The starting design is an antibody Fv modelled against major tail protein V from Gammaproteobacteria.

Target sequence: MFRGWVSSIGKAVTAKEVITRTVKVTNVGRPSMAEDRSTVTAATGMTVTPASASVVKGQSTTLTVAFQPEGVTDKSFRAVSSDKTKATVSVSGMTITVNGVAAGKVNIPVVSGNGEFAAVAEITVTAS

Starting design: VH: QVQLQESGPGLVKPSETLSLTCTVSGFSDGYYYYHWVRQAPGKGLEWLGVIITYGMTMYNTPFTSRLTISVDTSKNQFSLKLSSVTAADTAVYYCARRDNRFSYHWGQGTLVTVSS VL: EIVLTQSPDFQSVTPKEKVTITCRASQSDSSGVHWYQQKPDQSPKLLIKHTSTLLSGIPSRFSGSGSGTDFTLTINSLEAEDAATYYCQQPFGSSRTFGQGTKLEIK

The two are predicted to dock like this:
Amino acid sequence: MFRGWVSSIGKAVTAKEVITRTVKVTNVGRPSMAEDRSTVTAATGMTVTPASASVVKGQSTTLTVAFQPEGVTDKSFRAVSSDKTKATVSVSGMTITVNGVAAGKVNIPVVSGNGEFAAVAEITVTAS
Amino acid sequence: QVQLQESGPGLVKPSETLSLTCTVSGFSDGYYYYHWVRQAPGKGLEWLGVIITYGMTMYNTPFTSRLTISVDTSKNQFSLKLSSVTAADTAVYYCARRDNRFSYHWGQGTLVTVSS
Amino acid sequence: EIVLTQSPDFQSVTPKEKVTITCRASQSDSSGVHWYQQKPDQSPKLLIKHTSTLLSGIPSRFSGSGSGTDFTLTINSLEAEDAATYYCQQPFGSSRTFGQGTKLEIK
């Protein structure tokens, strides 16, 4: 059992839940020792777009994660809501879906799977 | 301009908790990665863990049951606690801050000796 | 757990010569390696990130290469100030292992 990436705001169940594993994500075939020896393109940055957004309580909005440069081999990442009573998140591919729960402001920190990059989006959840 | 300084006891008894604080002077806005790295006398570097702005942590696997890293952004400080220490934990402890552009600032290191 | 093995452990070198330090990982990953320099009684300094990207302010005589499990730091014309211990690091996940170090001394 590892601790992995753990938010001080919430408790991680396992390291796998803290770090998004994307071995089967687009642009990467099945991982193997032979394939790993051929080409690895390391990220030099990561962004989350938009940097801020609003969502009405009960509705959803999306954030998009991108790695620099194009063609990065490891595109895994983790996203966490700073306050799950205001907004929750789910991840599919490079898209973070933010679900509005209750009015207020919340941050969505995003950390790359290798732990070398972070970005934060601010979400304002509105009552109406 | 950004300077990091480790502080804490230089001597800790076996089985007790090693506690260090790193104070960061200078401008601190942005997303930062606060690392602890140690080096036993005459040995190589060993990464202990990282805390990122907003409190997300990752610890080196052997230390997960003993290590806590925390940050207090209002004081520009981050801290290390390592419980149940033995002589094997004697080392120079370094704090470091990194940004997304891999600009590092290191403390000068502080020796902590674990001895009766 | 990824183990990084550097070679050689120690090398005495003449100024102006080319120096090659190797780093072999027990497993491949997608992050490559970082290379650090540490002079006596000083904190470490990042020279190269992500296998081959030279940091700002680092002399161009330093270069890095490699892929998979095999990585190399090269100093193309050694200067006296390059006497130091060099470490590779696998910066992935929750192990972020350093190699055991390679100490370079000037003859």

All structures and effects on binding here are computed, and none has been tested experimentally. Binder residues carry H: for the heavy chain or L: for the light chain, target residues have no prefix, and numbering is sequential along each chain.

The heavy chain lies across the target's strands. H:Y31 rests on A119 and V120, H:Y33 lies along E116 to A118, and H:I52, H:Y54 and H:M56 cover a patch that includes V80, P109, V111 and V120. Both chains meet the loop from N114 to E116, where H:R98 and L:R96 hydrogen-bond to the backbone, and L:H34 and L:H50 to E116. Each design is compared with the parent sequence, meaning the best one so far.

## H:M58V

Is H:M58V, in CDR-H2, expected to raise or lower affinity? It is expected to lower it, so methionine stays. H:M58 has no steady contact with the target, and the variant cannot be placed reliably, so the contacts leave the loss unexplained.

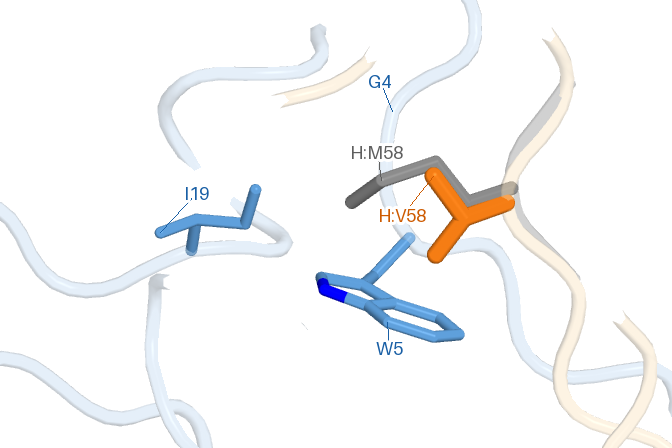
H:M58V laid onto the parent's pose, with the old side chain gray, the new one orange, and target residues G4, W5 and I19 blue. Dashes in these pictures mark polar contacts in a single prediction; a bond that most other predictions lack is treated as absent in the text.

## H:G55L

Does H:G55L, also in CDR-H2, bind more tightly or more loosely than the parent sequence? More loosely, by prediction, and glycine is kept. The glycine makes no consistent contact, and the variant's pose is uncertain. Glycine allows backbone shapes that leucine resists, so the loop may need that freedom.

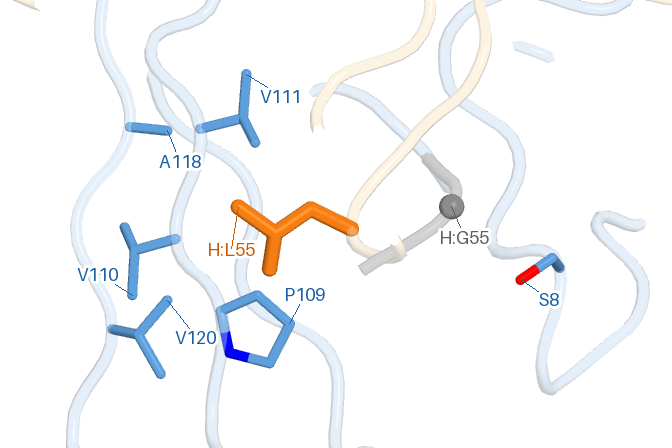
H:G55L laid onto the parent's pose, near target residues P109, V111, A118 and V120.

## H:Y33F

Which binds more strongly, the CDR-H1 variant H:Y33F or the parent sequence? The variant is predicted to be stronger and becomes the parent. Tyrosine packs against E116, F117 and A118 and hydrogen-bonds to their backbone. Phenylalanine keeps the packing without those bonds, in a shifted pose. Burying a hydroxyl means stripping water from it, and here that may cost more than the bonds repay.

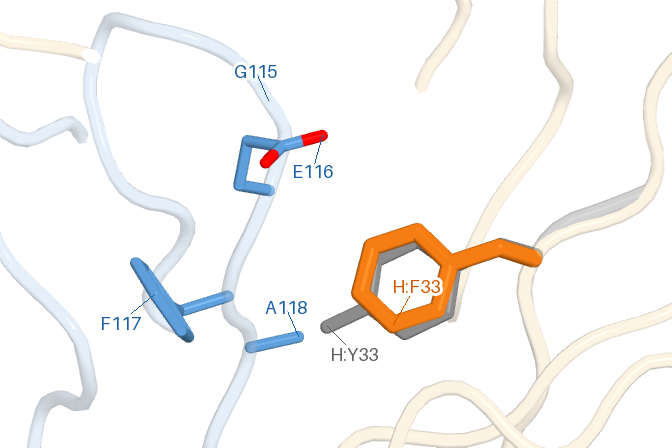
H:Y33F beside target residues G115 to A118, with the old binder laid onto the new pose.

## H:Y54I

What does H:Y54I, in CDR-H2, do to complex formation? It is predicted to disfavor it, so tyrosine remains. The ring spans N107, P109 and V120 in the parent, whereas isoleucine reaches only P109. As the pose moves, H:Y31 loses contact with A118, and L:R96 loses its bond to the N114 backbone. This patch seems to need the reach of a broad side chain.

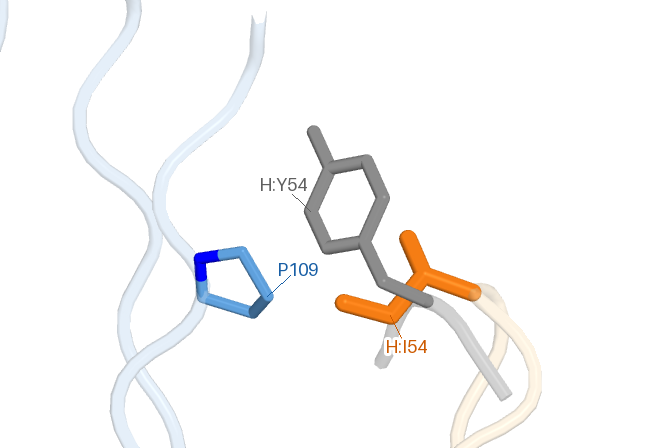
H:Y54I beside target residue P109, with the old binder laid onto the new pose.

## L:H50Y

Should L:H50Y, in CDR-L2, enhance or reduce affinity? A reduction is expected, and the change is dropped. Histidine hydrogen-bonds to E116, while tyrosine leans on A42 instead. The binder shifts, bringing L:F92 against R30 and taking L:P91 off E116. The larger ring may disturb how the light chain fits around that glutamate.

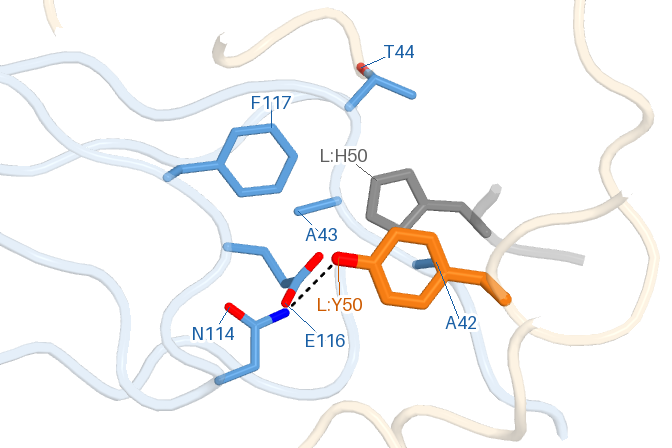
L:H50Y with target residues A42 to T44, N114, E116 and F117.

## L:S30T

Is binding tighter or looser with L:S30T in CDR-L1? Neither: it is modelled as about the same, and the parent stands. Serine only grazes V40, A42 and D74, and threonine, in a shifted pose, grazes V40. An extra methyl group apparently matters little at this edge.

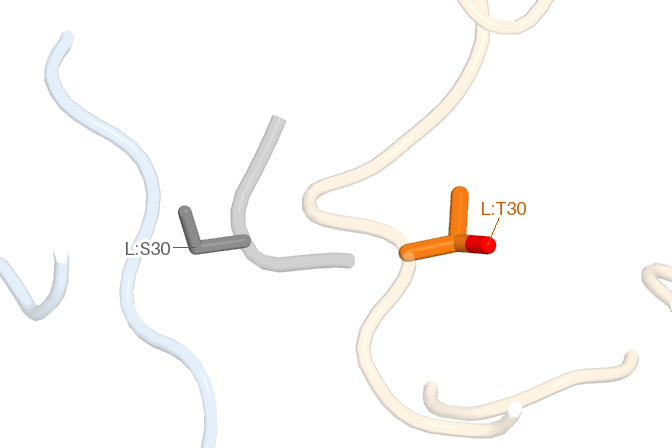
L:S30T with the old binder laid onto the new pose and no target residue near enough to draw.

## L:F92H

How does L:F92H, in CDR-L3, rank against the parent sequence? It is predicted to bind more strongly and is carried forward. Neither the phenylalanine in the current parent nor the more polar histidine holds a steady target contact. The pose shifts and L:H50 loses its hydrogen bond to E116, so the contacts do not explain the gain, though they suggest that bond is dispensable.

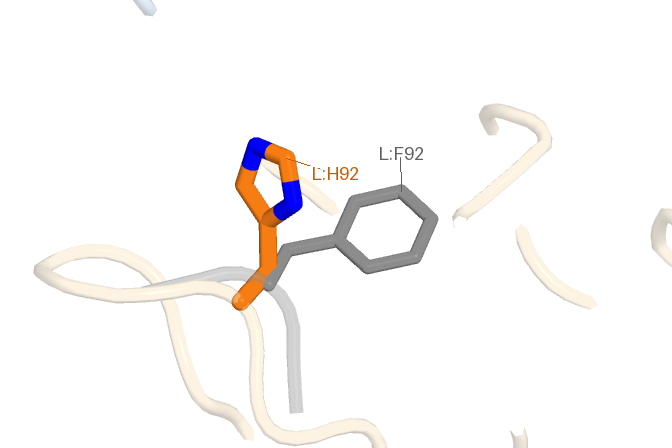
L:F92H, with no target residue close enough to show.

## L:S95Q

How does L:S95Q, in CDR-L3, affect complex formation? It is predicted to leave it about the same, so serine stays. Although the pose moves, neither residue engages the target consistently, which fits a neutral exchange of polar side chains.

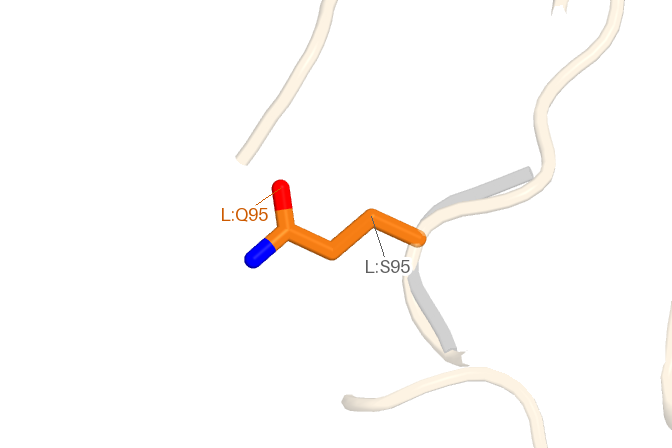
L:S95Q with the old binder laid onto the new pose and no target residue within drawing range.

## H:T53S

Is H:T53S, in CDR-H2, expected to help or hurt affinity? It is expected to do neither, and threonine is retained. Threonine brushes P109, and after a shift serine brushes A118 and V120 as well. These contacts are all marginal, so the missing methyl group probably contributes little.

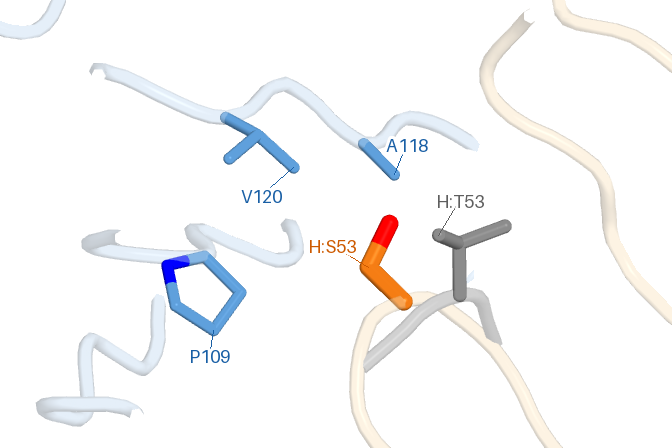
H:T53S near target residues P109, A118 and V120, with the old binder laid onto the new pose.

## H:Y31L

Does H:Y31L, in CDR-H1, tighten or loosen binding? It is predicted to tighten it, and this design becomes the parent sequence. Tyrosine rests on V120, whereas leucine settles against A118 and A119 as the pose adjusts. A smaller aliphatic side chain may fit these alanines more closely than a ring with a polar tip.

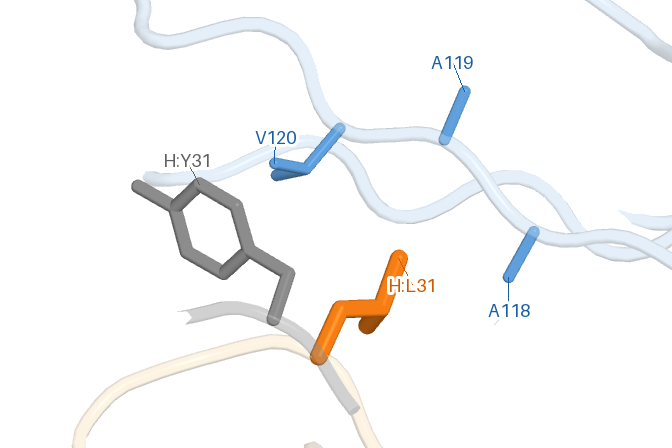
H:Y31L with target residues A118, A119 and V120.

## L:D29S

Which is the stronger binder, the CDR-L1 variant L:D29S or the parent sequence? They look equivalent in the prediction, so the parent is kept. The pose shifts, but aspartate and serine both merely skim V40. The negative charge seems to have little role here.

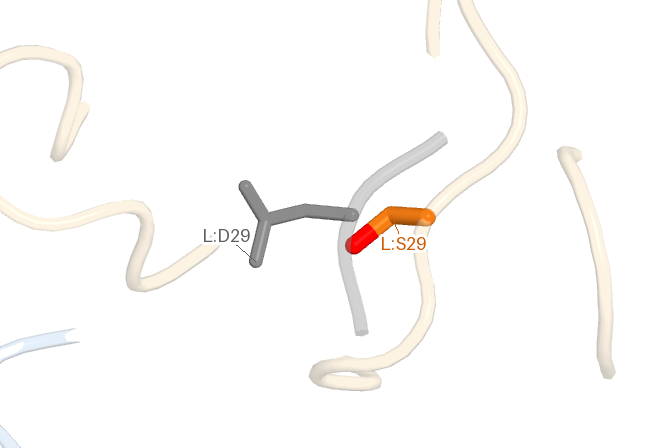
L:D29S, with no target residue near enough to appear.

## H:L31V

What follows for complex formation from H:L31V in CDR-H1? Little difference is predicted, and leucine stays. In a shifted pose, valine keeps leucine's contacts with A118 and A119 and adds V120. Either aliphatic residue appears to suit this nonpolar patch, and touching more of it brings no evident benefit.

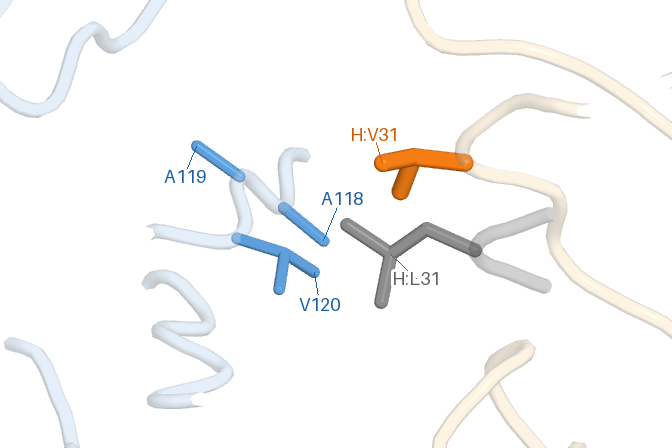
H:L31V beside target residues A118, A119 and V120.

## H:F33L

Should affinity rise or fall with H:F33L in CDR-H1? It is expected to stay about level, so phenylalanine remains. The ring covers E116, F117 and A118, while leucine holds only A118. As the binder moves, however, H:I52 gains A118 and H:N100 gains F117. Those contacts may compensate, which suggests that nonpolar character matters more here than the ring itself.

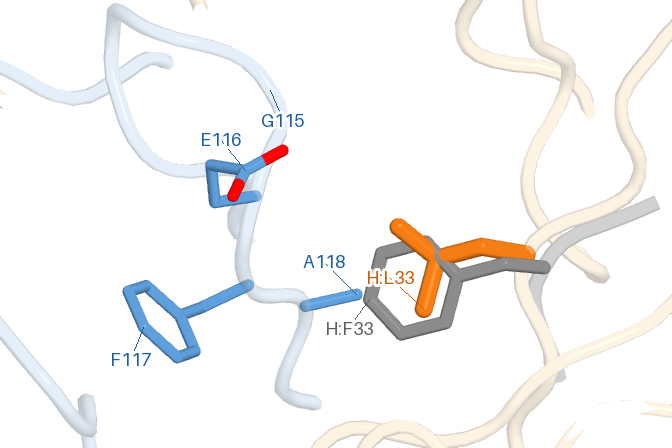
H:F33L with target residues G115 to A118.

## H:T57I

Does H:T57I, in CDR-H2, hold the target more tightly or more loosely? Its modelled binding is about equal, and it is not adopted. Threonine's backbone hydrogen-bonds to R78. In the variant's altered pose, isoleucine's backbone bonds to T22 and the residue packs against A15, apparently an even trade.

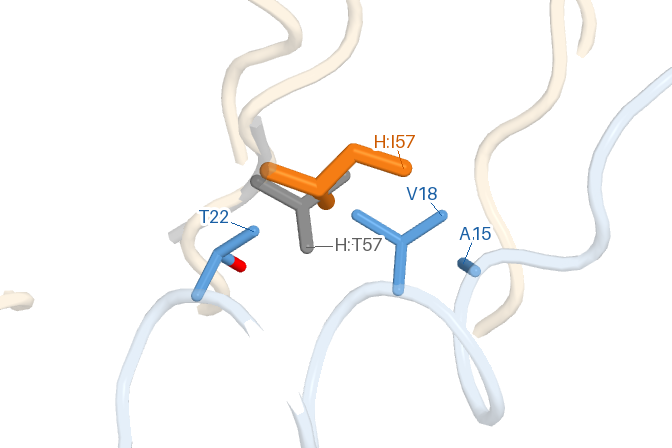
H:T57I near target residues A15, V18 and T22, with the old binder laid onto the new pose.

## H:R98H

Between H:R98H, in CDR-H3, and the parent sequence, which binds more strongly? The parent is predicted to be far stronger and is kept. Arginine forms a salt bridge with E116 and hydrogen-bonds to the backbone of G115 and E116. Histidine, shorter and mostly uncharged, makes no lasting contact.

The pose also shifts. L:H92 gains packing against N114, but L:S31 and L:R96 lose their hydrogen bonds to that residue, and L:H34 loses its bond to E116. Arginine's reach and charge probably hold this target loop in position for both chains.

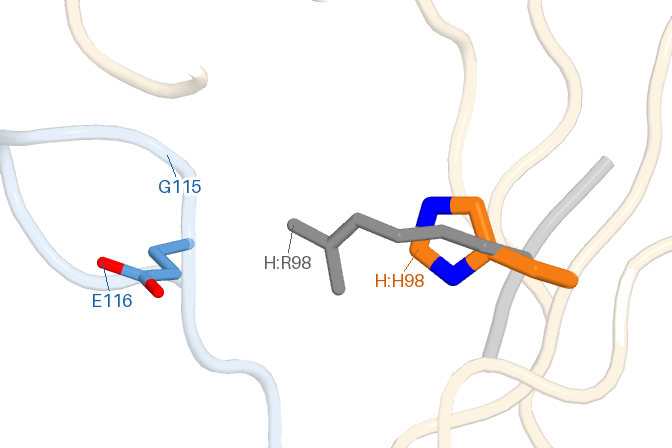
H:R98H with target residues G115 and E116.

## H:T57P

What effect does H:T57P, in CDR-H2, have on complex formation? It is predicted to favor it, and the change is carried forward. Threonine's backbone bond to R78 disappears, and proline only brushes that residue. In the new pose the neighboring H:M56 backbone bonds to R78 instead, and H:I52 gains contact with A118. Since isoleucine makes no clear difference here, the benefit may come from proline restricting the backbone more than from added nonpolar surface.

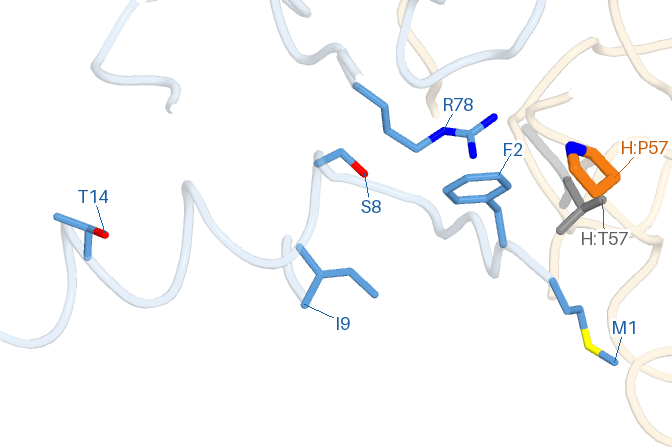
H:T57P with target residues including S8, I9, T14 and R78.

## L:S31N

Is L:S31N, in CDR-L1, expected to enhance or reduce affinity? Neither is expected, so serine stays. Both residues hydrogen-bond to N114, and asparagine also packs against it in a shifted pose. Either small polar side chain seems adequate.

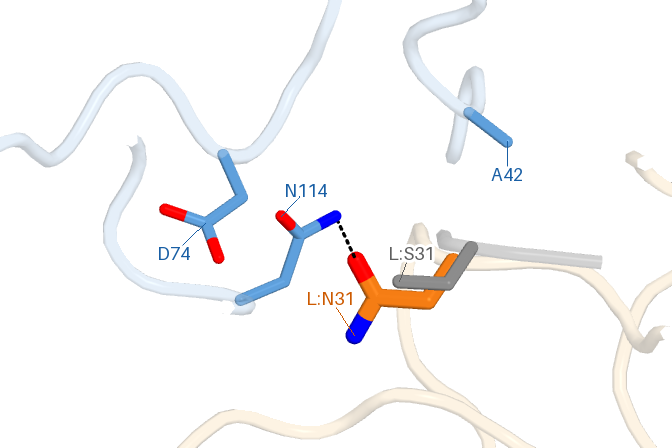
L:S31N with target residues A42, D74 and N114.

## What the target wants

The best design overall combines H:Y31L, H:Y33F, H:T57P and L:F92H. It is predicted to bind far better than the starting design, and its interface is modelled with confidence.

Final design: VH: QVQLQESGPGLVKPSETLSLTCTVSGFSDGLYFYHWVRQAPGKGLEWLGVIITYGMPMYNTPFTSRLTISVDTSKNQFSLKLSSVTAADTAVYYCARRDNRFSYHWGQGTLVTVSS VL: EIVLTQSPDFQSVTPKEKVTITCRASQSDSSGVHWYQQKPDQSPKLLIKHTSTLLSGIPSRFSGSGSGTDFTLTINSLEAEDAATYYCQQPHGSSRTFGQGTKLEIK

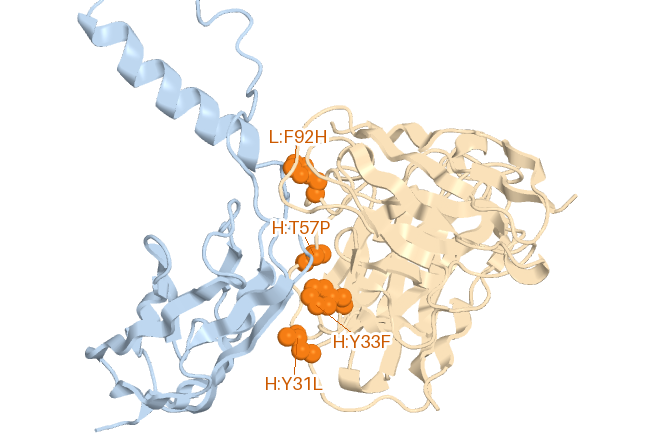
The whole final complex, with the target pale blue, the binder pale orange, and side chains that differ from the start as orange spheres.

At the target loop from N114 to E116, the predictions favor long, positively charged side chains supported by hydrogen bonds. H:R98 has the clearest evidence. In the final model both it and L:R96 form salt bridges with E116, while L:H34 bonds to E116 and L:S31 to N114.

On the strands, they favor nonpolar packing: leucine or valine at H:31, phenylalanine or leucine at H:33, and the broad tyrosine ring at H:54. H:I52 and H:M56 also cover this surface, though neither is varied. Proline at H:57 and glycine at H:55 are preferred, perhaps for the backbone shape they allow. Methionine at H:58 and histidine at L:92 are preferred for reasons that remain unclear.

The predictions argue most strongly against histidine at H:98. They also disfavor tyrosine at H:31, H:33 or L:50, isoleucine at H:54, leucine at H:55 and valine at H:58. The modest polar exchanges at H:53, L:29, L:30, L:31 and L:95 leave predicted binding about where it is.